A nanobody against a PVC group acylphosphatase

The surface this nanobody covered, on an acylphosphatase from the PVC group of bacteria, consisted of one face of a helix and the strand running beside it. The helix offered nonpolar side chains among polar ones, and the strand offered backbone groups for hydrogen bonding.

Target sequence: MKQLHVYFSGRVQGVGFRYMAKQASNRFSVSGWVRNLPDGRVELLAEGEETELNLFLIEIQDRMKHCIKSTEISRGPASGLYSLFEIAYAS

Starting nanobody: EVQLVESGGGLVQPGGSLRLSCAASGVIFDSNLMGWFRQAPGKGREFVATHTSKRSGGRTNYADSVKGRFTISRDNAGNSVYLQMNSLRAEDTAVYYCLFFDISVTRAPGNNAYWGQGTQVTVSS

Folding the sequences together gives this model.
């Protein structure tokens, strides 16, 4: 079990990004969250098996390719804290 | 920059076979995933098969719809990936796209997935 932590920059807020990511998560065995950041980025954290995480990220990038201008990616061991994938909110 | 060239598509009868090839060139990262997605008319692009590089464990993965019929293989020396498609069905008709996904990247302009131009596979009587 691994963790994928991603920041998306570009025209990524107000374009259905979080809804698309939530819908995509139903097709992969992943948990975690996606949220808008005050600086205009979208932040995504996903946990699952490594191949499932890669396929999930690939689908997000393909679906939102016209909106994404850059992607920042960190990988590590899963925290095990999440049972679902949900839209979250920054404080 | 990674560039991908697919080949091997064509017209084939149901039950027939085709072998797709994809060669990656340009800046090639050792930790990567290559594979095949497909897109039928009016549908979204869907996962078919993937093969990670040797550095990423050399693992294969298949969509349920193609398991037992399709085999992905990889020539790590040439950064090429192949899809052997057997027992083809009409529902396999699609444009097949080669994918290169850089697993090692921590920051990418745009994203870290690279796509080929696509090769048409048509399964028809």
């Amino acid at each position: 079990m691994k963790q994928l932590h991603v920041y998306f920059s570009g025209r990524v807020q107000g374009v259905g990004f979080r809804y698309m990511a939530k819908q995509a998560s139903n097709r992969f065995s992943v948990s975690g969250w996606v949220r808008n950041l005050p600086d205009g980025r979208v932040e995504l954290l996903a946990e699952g098996e490594e191949t499932e995480l890669n396929l999930f990220l690939i689908e997000i990038q393909d679906r939102m390719k016209h909106c994404i201008k850059s992607t920042e990616i960190s990988r590590g061991p899963a925290s095990g804290l999440y049972s679902l994938f949900e839209i979250a909110y920054a404080s | 920059e990674v560039q991908l060239v697919e080949s091997g598509g064509g017209l084939v009868q149901p039950g027939g076979s085709l072998r797709l090839s994809c060669a990656a060139s340009g800046v090639i990262f050792d930790s990567n995933l290559m594979g095949w997605f497909r897109q039928a008319p009016g549908k979204g692009r869907e996962f078919v098969a993937t093969h990670t590089s040797k550095r990423s464990g050399g693992r294969t993965n298949y969509a349920d719809s193609v398991k037992g019929r399709f085999t992905i293989s990889r020539d790590n020396a040439g950064n090429s990936v192949y899809l052997q498609m057997n027992s083809l069905r009409a529902e396999d008709t699609a444009v097949y796209y080669c994918l290169f996904f850089d697993i090692s990247v921590t920051r990418a302009p745009g994203n870290n997935a690279y796509w080929g131009q696509g090769t048409q596979v048509t399964v028809s009587s």

Residues are numbered sequentially along each chain, not by an antibody scheme. Nothing was measured in the lab, so every structure and outcome here is a computed prediction.

At the start, the binder's framework residues Phe37, Phe47 and Trp115, with Leu99 and Phe101 of CDR3, covered the target helix around Leu55, Leu57 and Ile58. Further along CDR3, the backbone paired with the target strand from Lys69 to Ile73. Each variant was compared with the working design, the best one so far.

The first variant changed leucine 33 to arginine, phenylalanine 101 to tryptophan and asparagine 112 to aspartate, and computed binding went down sharply. Phe101 had rested on the target's Asn54, Leu57 and Ile58, Leu33 had grazed the same helix, and Asn112 had hydrogen-bonded to its Gln61. The variant could not be placed reliably, and bulk or charge at any of these positions might have been responsible.

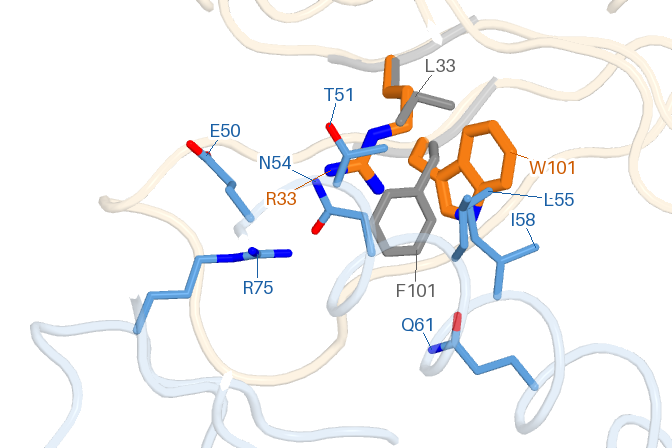
Leucine 33 to arginine and phenylalanine 101 to tryptophan, overlaid on the earlier pose near Asn54 and Ile58, with old side chains gray, new ones orange and target residues blue. The close-ups each come from a single predicted structure, whose polar contacts are dashed; the text counts only contacts that most of the models share.

Phenylalanine 101 to isoleucine, arginine 107 to asparagine and alanine 113 to glycine gave a large predicted loss. No dependable pose emerged. The replacements removed both the ring on the helix and Arg107's salt bridge to the target's Glu72, while Ala113 had made little contact.

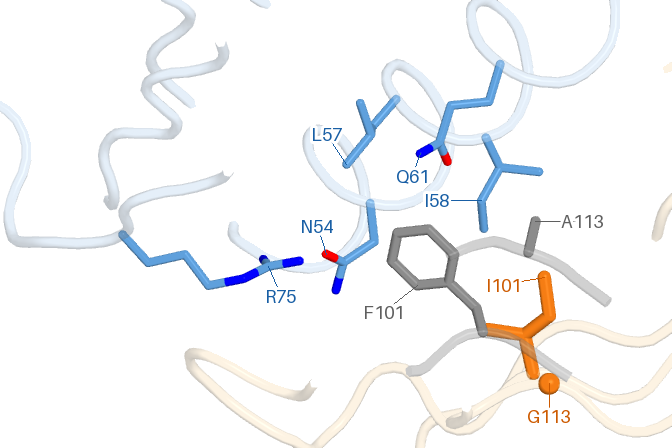
Phenylalanine 101 to isoleucine and alanine 113 to glycine, with the target's Leu57, Ile58 and Gln61.

Phenylalanine 101 to glycine, on its own, was computed to be strongly unfavorable. Glycine has no side chain to cover the target's Asn54, Leu57 and Ile58, and the pose became uncertain, suggesting that the ring helped anchor the binder.

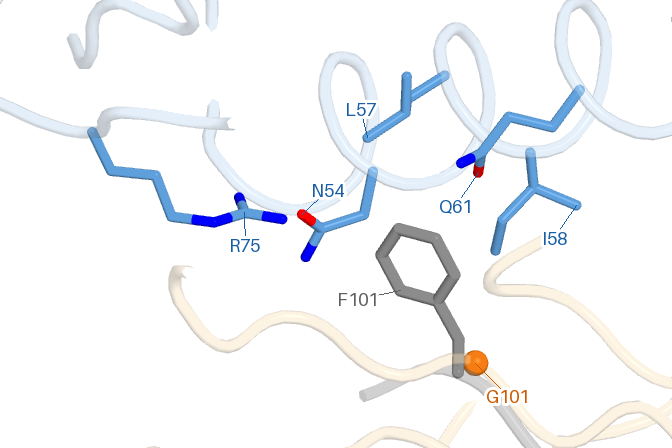
Phenylalanine 101 to glycine, beside the target's Asn54, Leu57 and Ile58.

With threonine 106 to valine and asparagine 111 to glycine, computed binding went up, and this became the working design. Val106 kept the backbone bond to the target's Ile73. Gly111 gave up most of asparagine's contact with the target's Gln61, but the backbones of Asn112 and Ala113 now bonded to that glutamine. Asn112 also settled against the target's Ile73, while Arg107 drew away from Glu72. Glycine may have let the loop fit more closely, though neither replacement was tested alone.

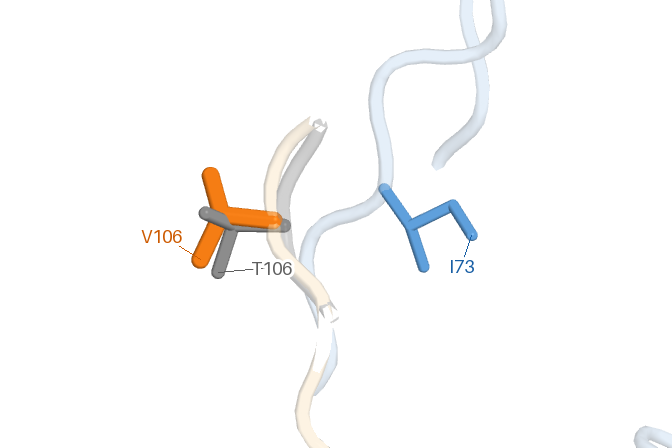
Threonine 106 to valine, next to the target's Ile73.

Serine 31 to aspartate, in CDR1, brought a predicted gain and was carried forward. Neither residue made lasting contact with the target, so the contacts did not explain the result.

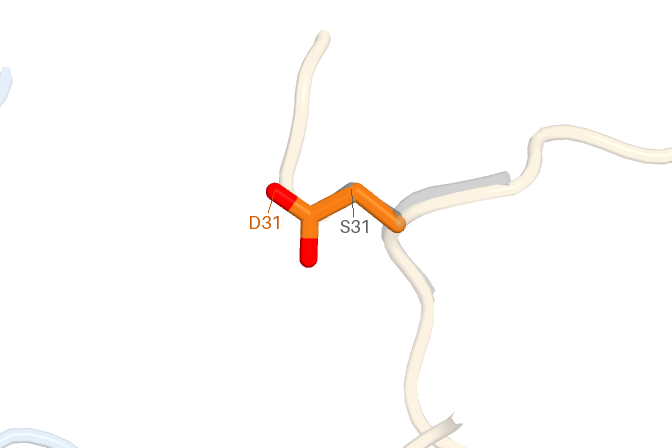
Serine 31 to aspartate, with no target residue near enough to be drawn.

Phenylalanine 101 to proline, valine 106 to alanine and glycine 110 to alanine came out far behind in the prediction, with no trustworthy pose. Losing the ring could have been enough, although the other replacements also altered residues whose backbones bonded to the target strand.

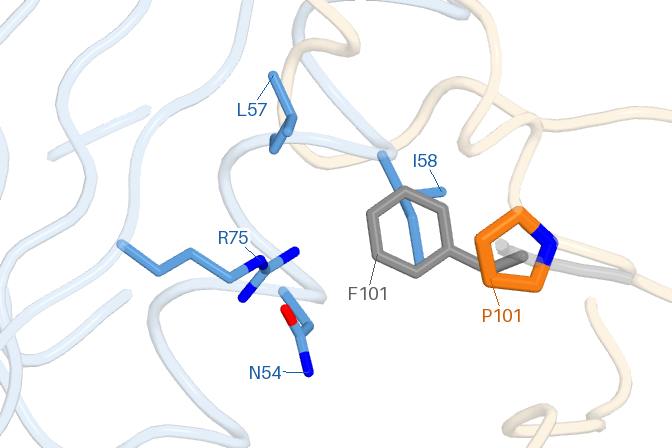
Phenylalanine 101 to proline, overlaid on the earlier pose by the target's Asn54, Leu57 and Ile58.

Leucine 33 to isoleucine, phenylalanine 101 to tryptophan and isoleucine 103 to threonine were predicted to impair binding severely. Ile103 had bonded through its backbone to the target's Arg75, which threonine could in principle also do. Tryptophan may have been too large for its place on the helix, but the model gave no firm placement to check.

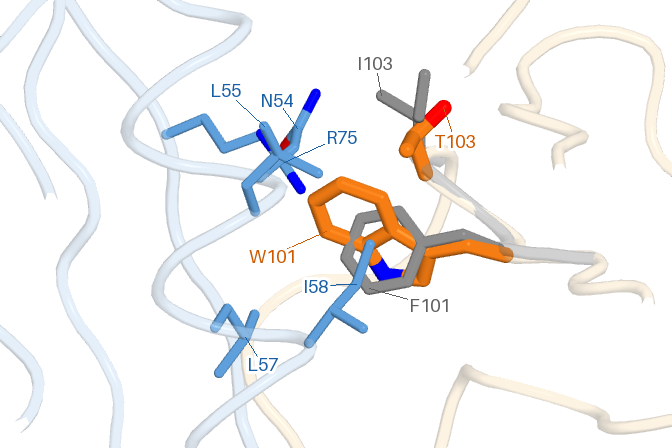
Phenylalanine 101 to tryptophan and isoleucine 103 to threonine, overlaid on the earlier pose near the target's Asn54, Ile58 and Arg75.

Leucine 33 to isoleucine with leucine 99 to phenylalanine sent computed binding steeply down. Both leucines had been near the target's Ile58, with Leu99 pressed against it. The pose became unreliable although both replacements were nonpolar, hinting that shape mattered here.

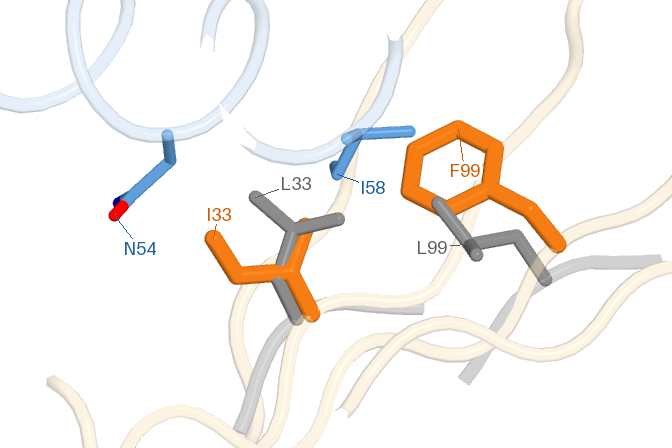
Leucine 33 to isoleucine and leucine 99 to phenylalanine, with the target's Asn54 and Ile58.

Leucine 99 to asparagine and phenylalanine 101 to tryptophan produced a large predicted loss. Both original residues had lain on the target's Ile58. A polar amide and a wider ring probably suited that patch poorly, and no convincing complex was found.

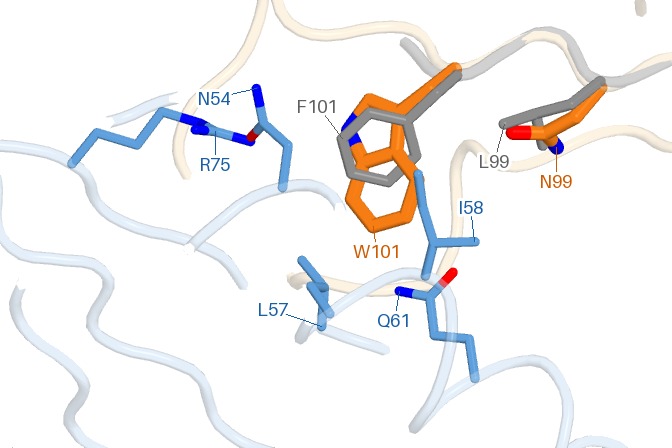
Leucine 99 to asparagine and phenylalanine 101 to tryptophan, overlaid on the earlier pose near the target's Leu57 and Ile58.

Valine 105 to tyrosine, glycine 110 to serine and glycine 111 to proline were computed to be very unfavorable. Tyr105 gained contact with the target's Arg75, and Ser110 bonded to the backbone of Thr71 instead of Lys69. Despite other new packing, the backbone bonds from the binder's Val106, Ala108 and Asn112 disappeared. Replacing the flexible glycines may have pulled the loop out of alignment.

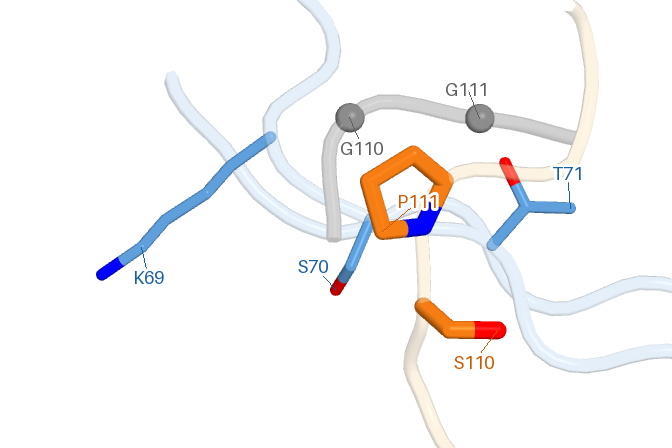
Glycine 110 to serine and glycine 111 to proline near the target's Lys69, Ser70 and Thr71, with the old binder overlaid on the new pose.

Leucine 99 to histidine and isoleucine 103 to lysine fell far behind in the prediction. The pose was uncertain, but a polar ring against the target's Ile58 and a positive charge near its Arg75 were both plausible liabilities.

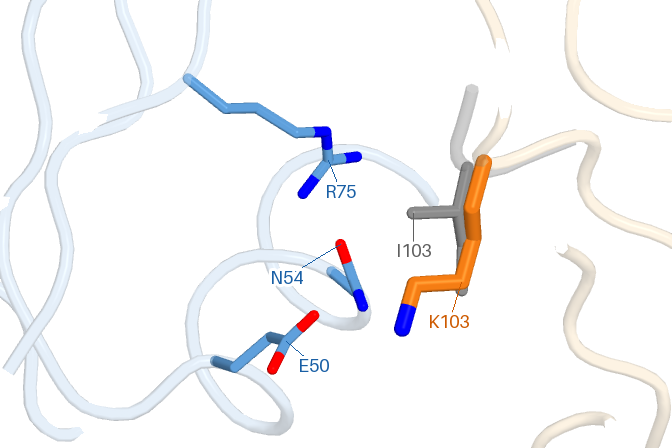
Isoleucine 103 to lysine, overlaid on the earlier pose near the target's Glu50, Asn54 and Arg75.

For glycine 110 to phenylalanine and glycine 111 to arginine, computed binding dropped a long way. Phe110 reached the target's Ile73 and bonded to Thr71, but no longer to Lys69, and Arg111 found no stable partner. The binder's Ala108, Asn112 and Ala113 lost their backbone bonds, which the added packing apparently could not offset.

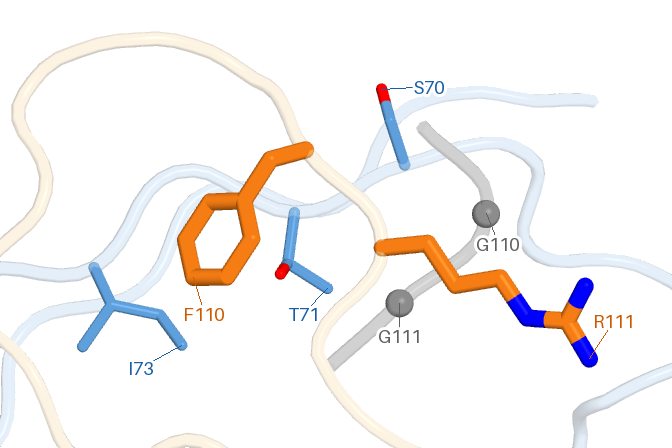
Glycine 110 to phenylalanine and glycine 111 to arginine near the target's Thr71 and Ile73, with the old binder overlaid on the new pose.

Leucine 99 to valine, phenylalanine 101 to leucine and isoleucine 103 to glycine were predicted to impair binding greatly. Each side chain shrank, probably leaving gaps between the target's Ile58 and Arg75, and the binder had no well-defined position.

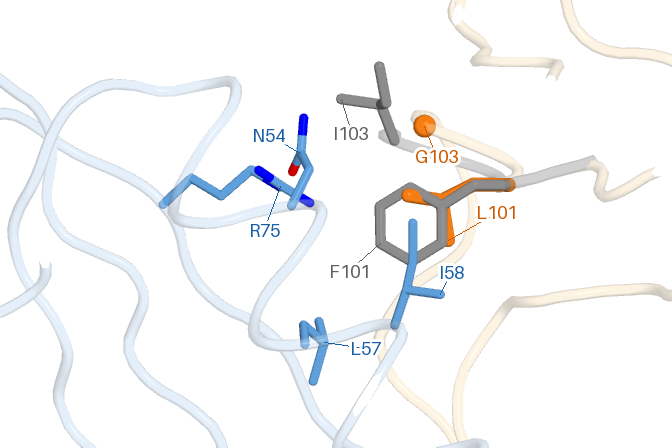
Phenylalanine 101 to leucine and isoleucine 103 to glycine, overlaid on the earlier pose near the target's Leu57, Ile58 and Arg75.

Phenylalanine 29 to serine, valine 106 to threonine and arginine 107 to leucine came out ahead in the prediction and became the working design. Position 29 stayed clear of the target, and the restored Thr106 kept the backbone bond to its Ile73. Arg107 had by now only brushed the strand, whereas Leu107 lay against the target's Glu72, and Ile103 packed against its Arg75. Better nonpolar packing may have helped, but the credit could not be divided.

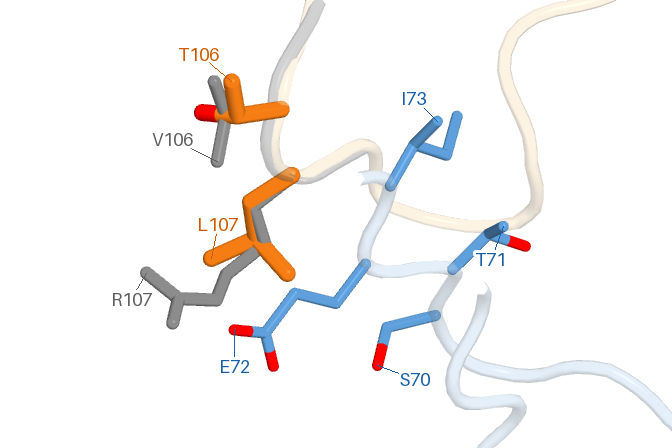
Valine 106 to threonine and arginine 107 to leucine, along the target's Ser70 to Ile73.

Glycine 110 to isoleucine alone gave a large predicted loss. Its bonds to the target's Lys69 and Thr71 survived, and Phe37 gained contact with the target's Leu55, while Asn112 slipped off Ile73. These modest shifts hardly explained so large an effect, though a branched side chain may have strained the loop.

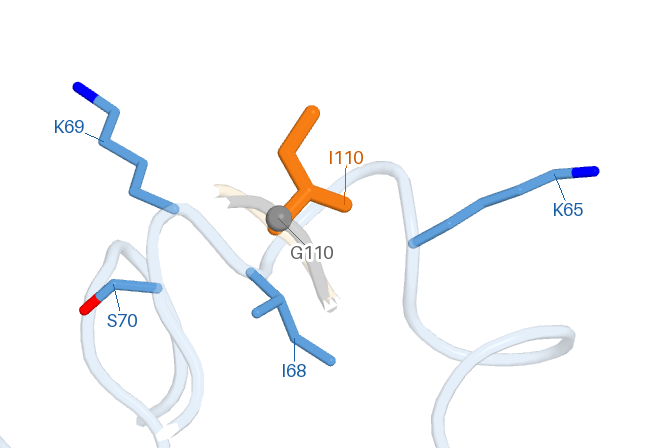
Glycine 110 to isoleucine, near the target's Lys65, Ile68 and Lys69.

Threonine 106 to aspartate with asparagine 112 to tryptophan was computed to be highly unfavorable, with no reliable pose. Asn112 had bridged the target's Gln61 and Ile73, where tryptophan probably lacked room. Aspartate, a poor strand former, may also have disturbed the backbone pairing.

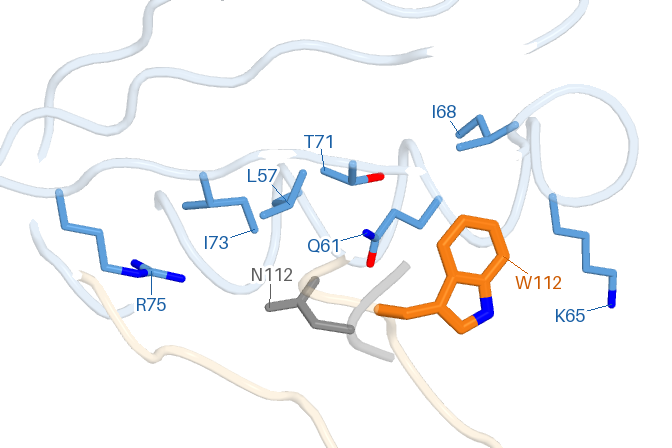
Asparagine 112 to tryptophan, among the target's Gln61, Thr71 and Ile73.

Alanine 108 to histidine lowered computed binding substantially. His108 kept the backbone bond to the target's Thr71, but Gly110 lost its bond to that residue, suggesting that the larger side chain had displaced the neighboring loop.

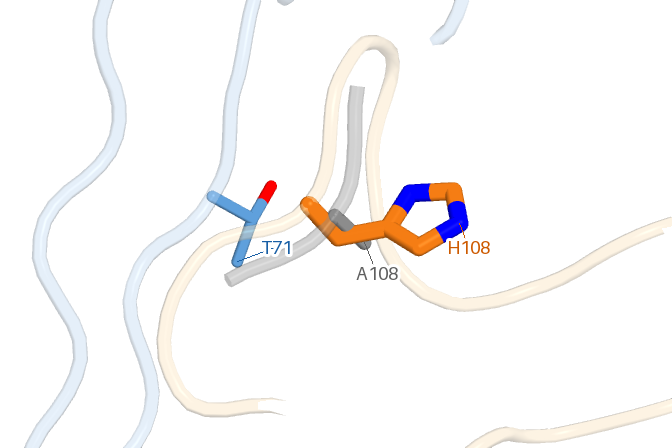
Alanine 108 to histidine, beside the target's Thr71.

The best design overall differed from the start by phenylalanine 29 to serine, serine 31 to aspartate, arginine 107 to leucine and asparagine 111 to glycine. It was predicted to bind far better, with a confidently modelled interface that also included a salt bridge from its Arg59 to the target's Glu50.

Final nanobody: EVQLVESGGGLVQPGGSLRLSCAASGVISDDNLMGWFRQAPGKGREFVATHTSKRSGGRTNYADSVKGRFTISRDNAGNSVYLQMNSLRAEDTAVYYCLFFDISVTLAPGGNAYWGQGTQVTVSS

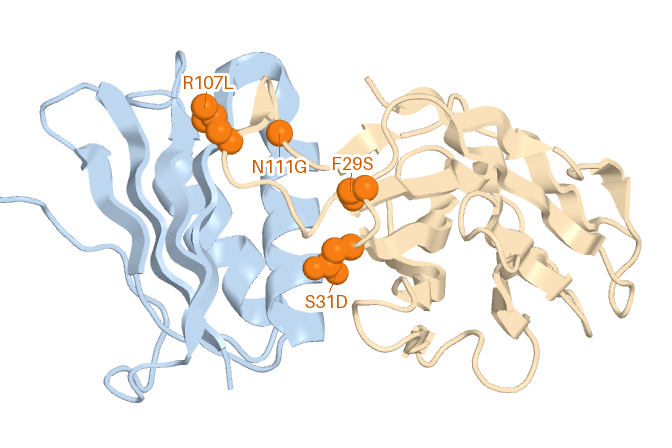
The final complex, with the target pale blue, the binder pale orange and side chains that differ from the start as orange spheres.

The predictions favored well-fitted nonpolar cover over the target's Leu57 and Ile58, supplied by the binder's Phe101 and Leu99 and the surrounding framework aromatics. Every variant altering either position fared much worse, although only glycine at 101 was tested alone. Along the target strand, they favored backbone pairing through binder positions 106, 108 and 110, with threonine or valine at 106, a small alanine at 108 and glycine at 110. Leucine at 107 could stand in for a salt bridge, isoleucine at 103 suited the target's Arg75, and glycine at 111 with asparagine at 112 accompanied good hydrogen bonding to its Gln61. They disfavored bulk at 108 and 110 and, less certainly, polar or resized side chains over Ile58, and added packing did not rescue variants that lost backbone bonds.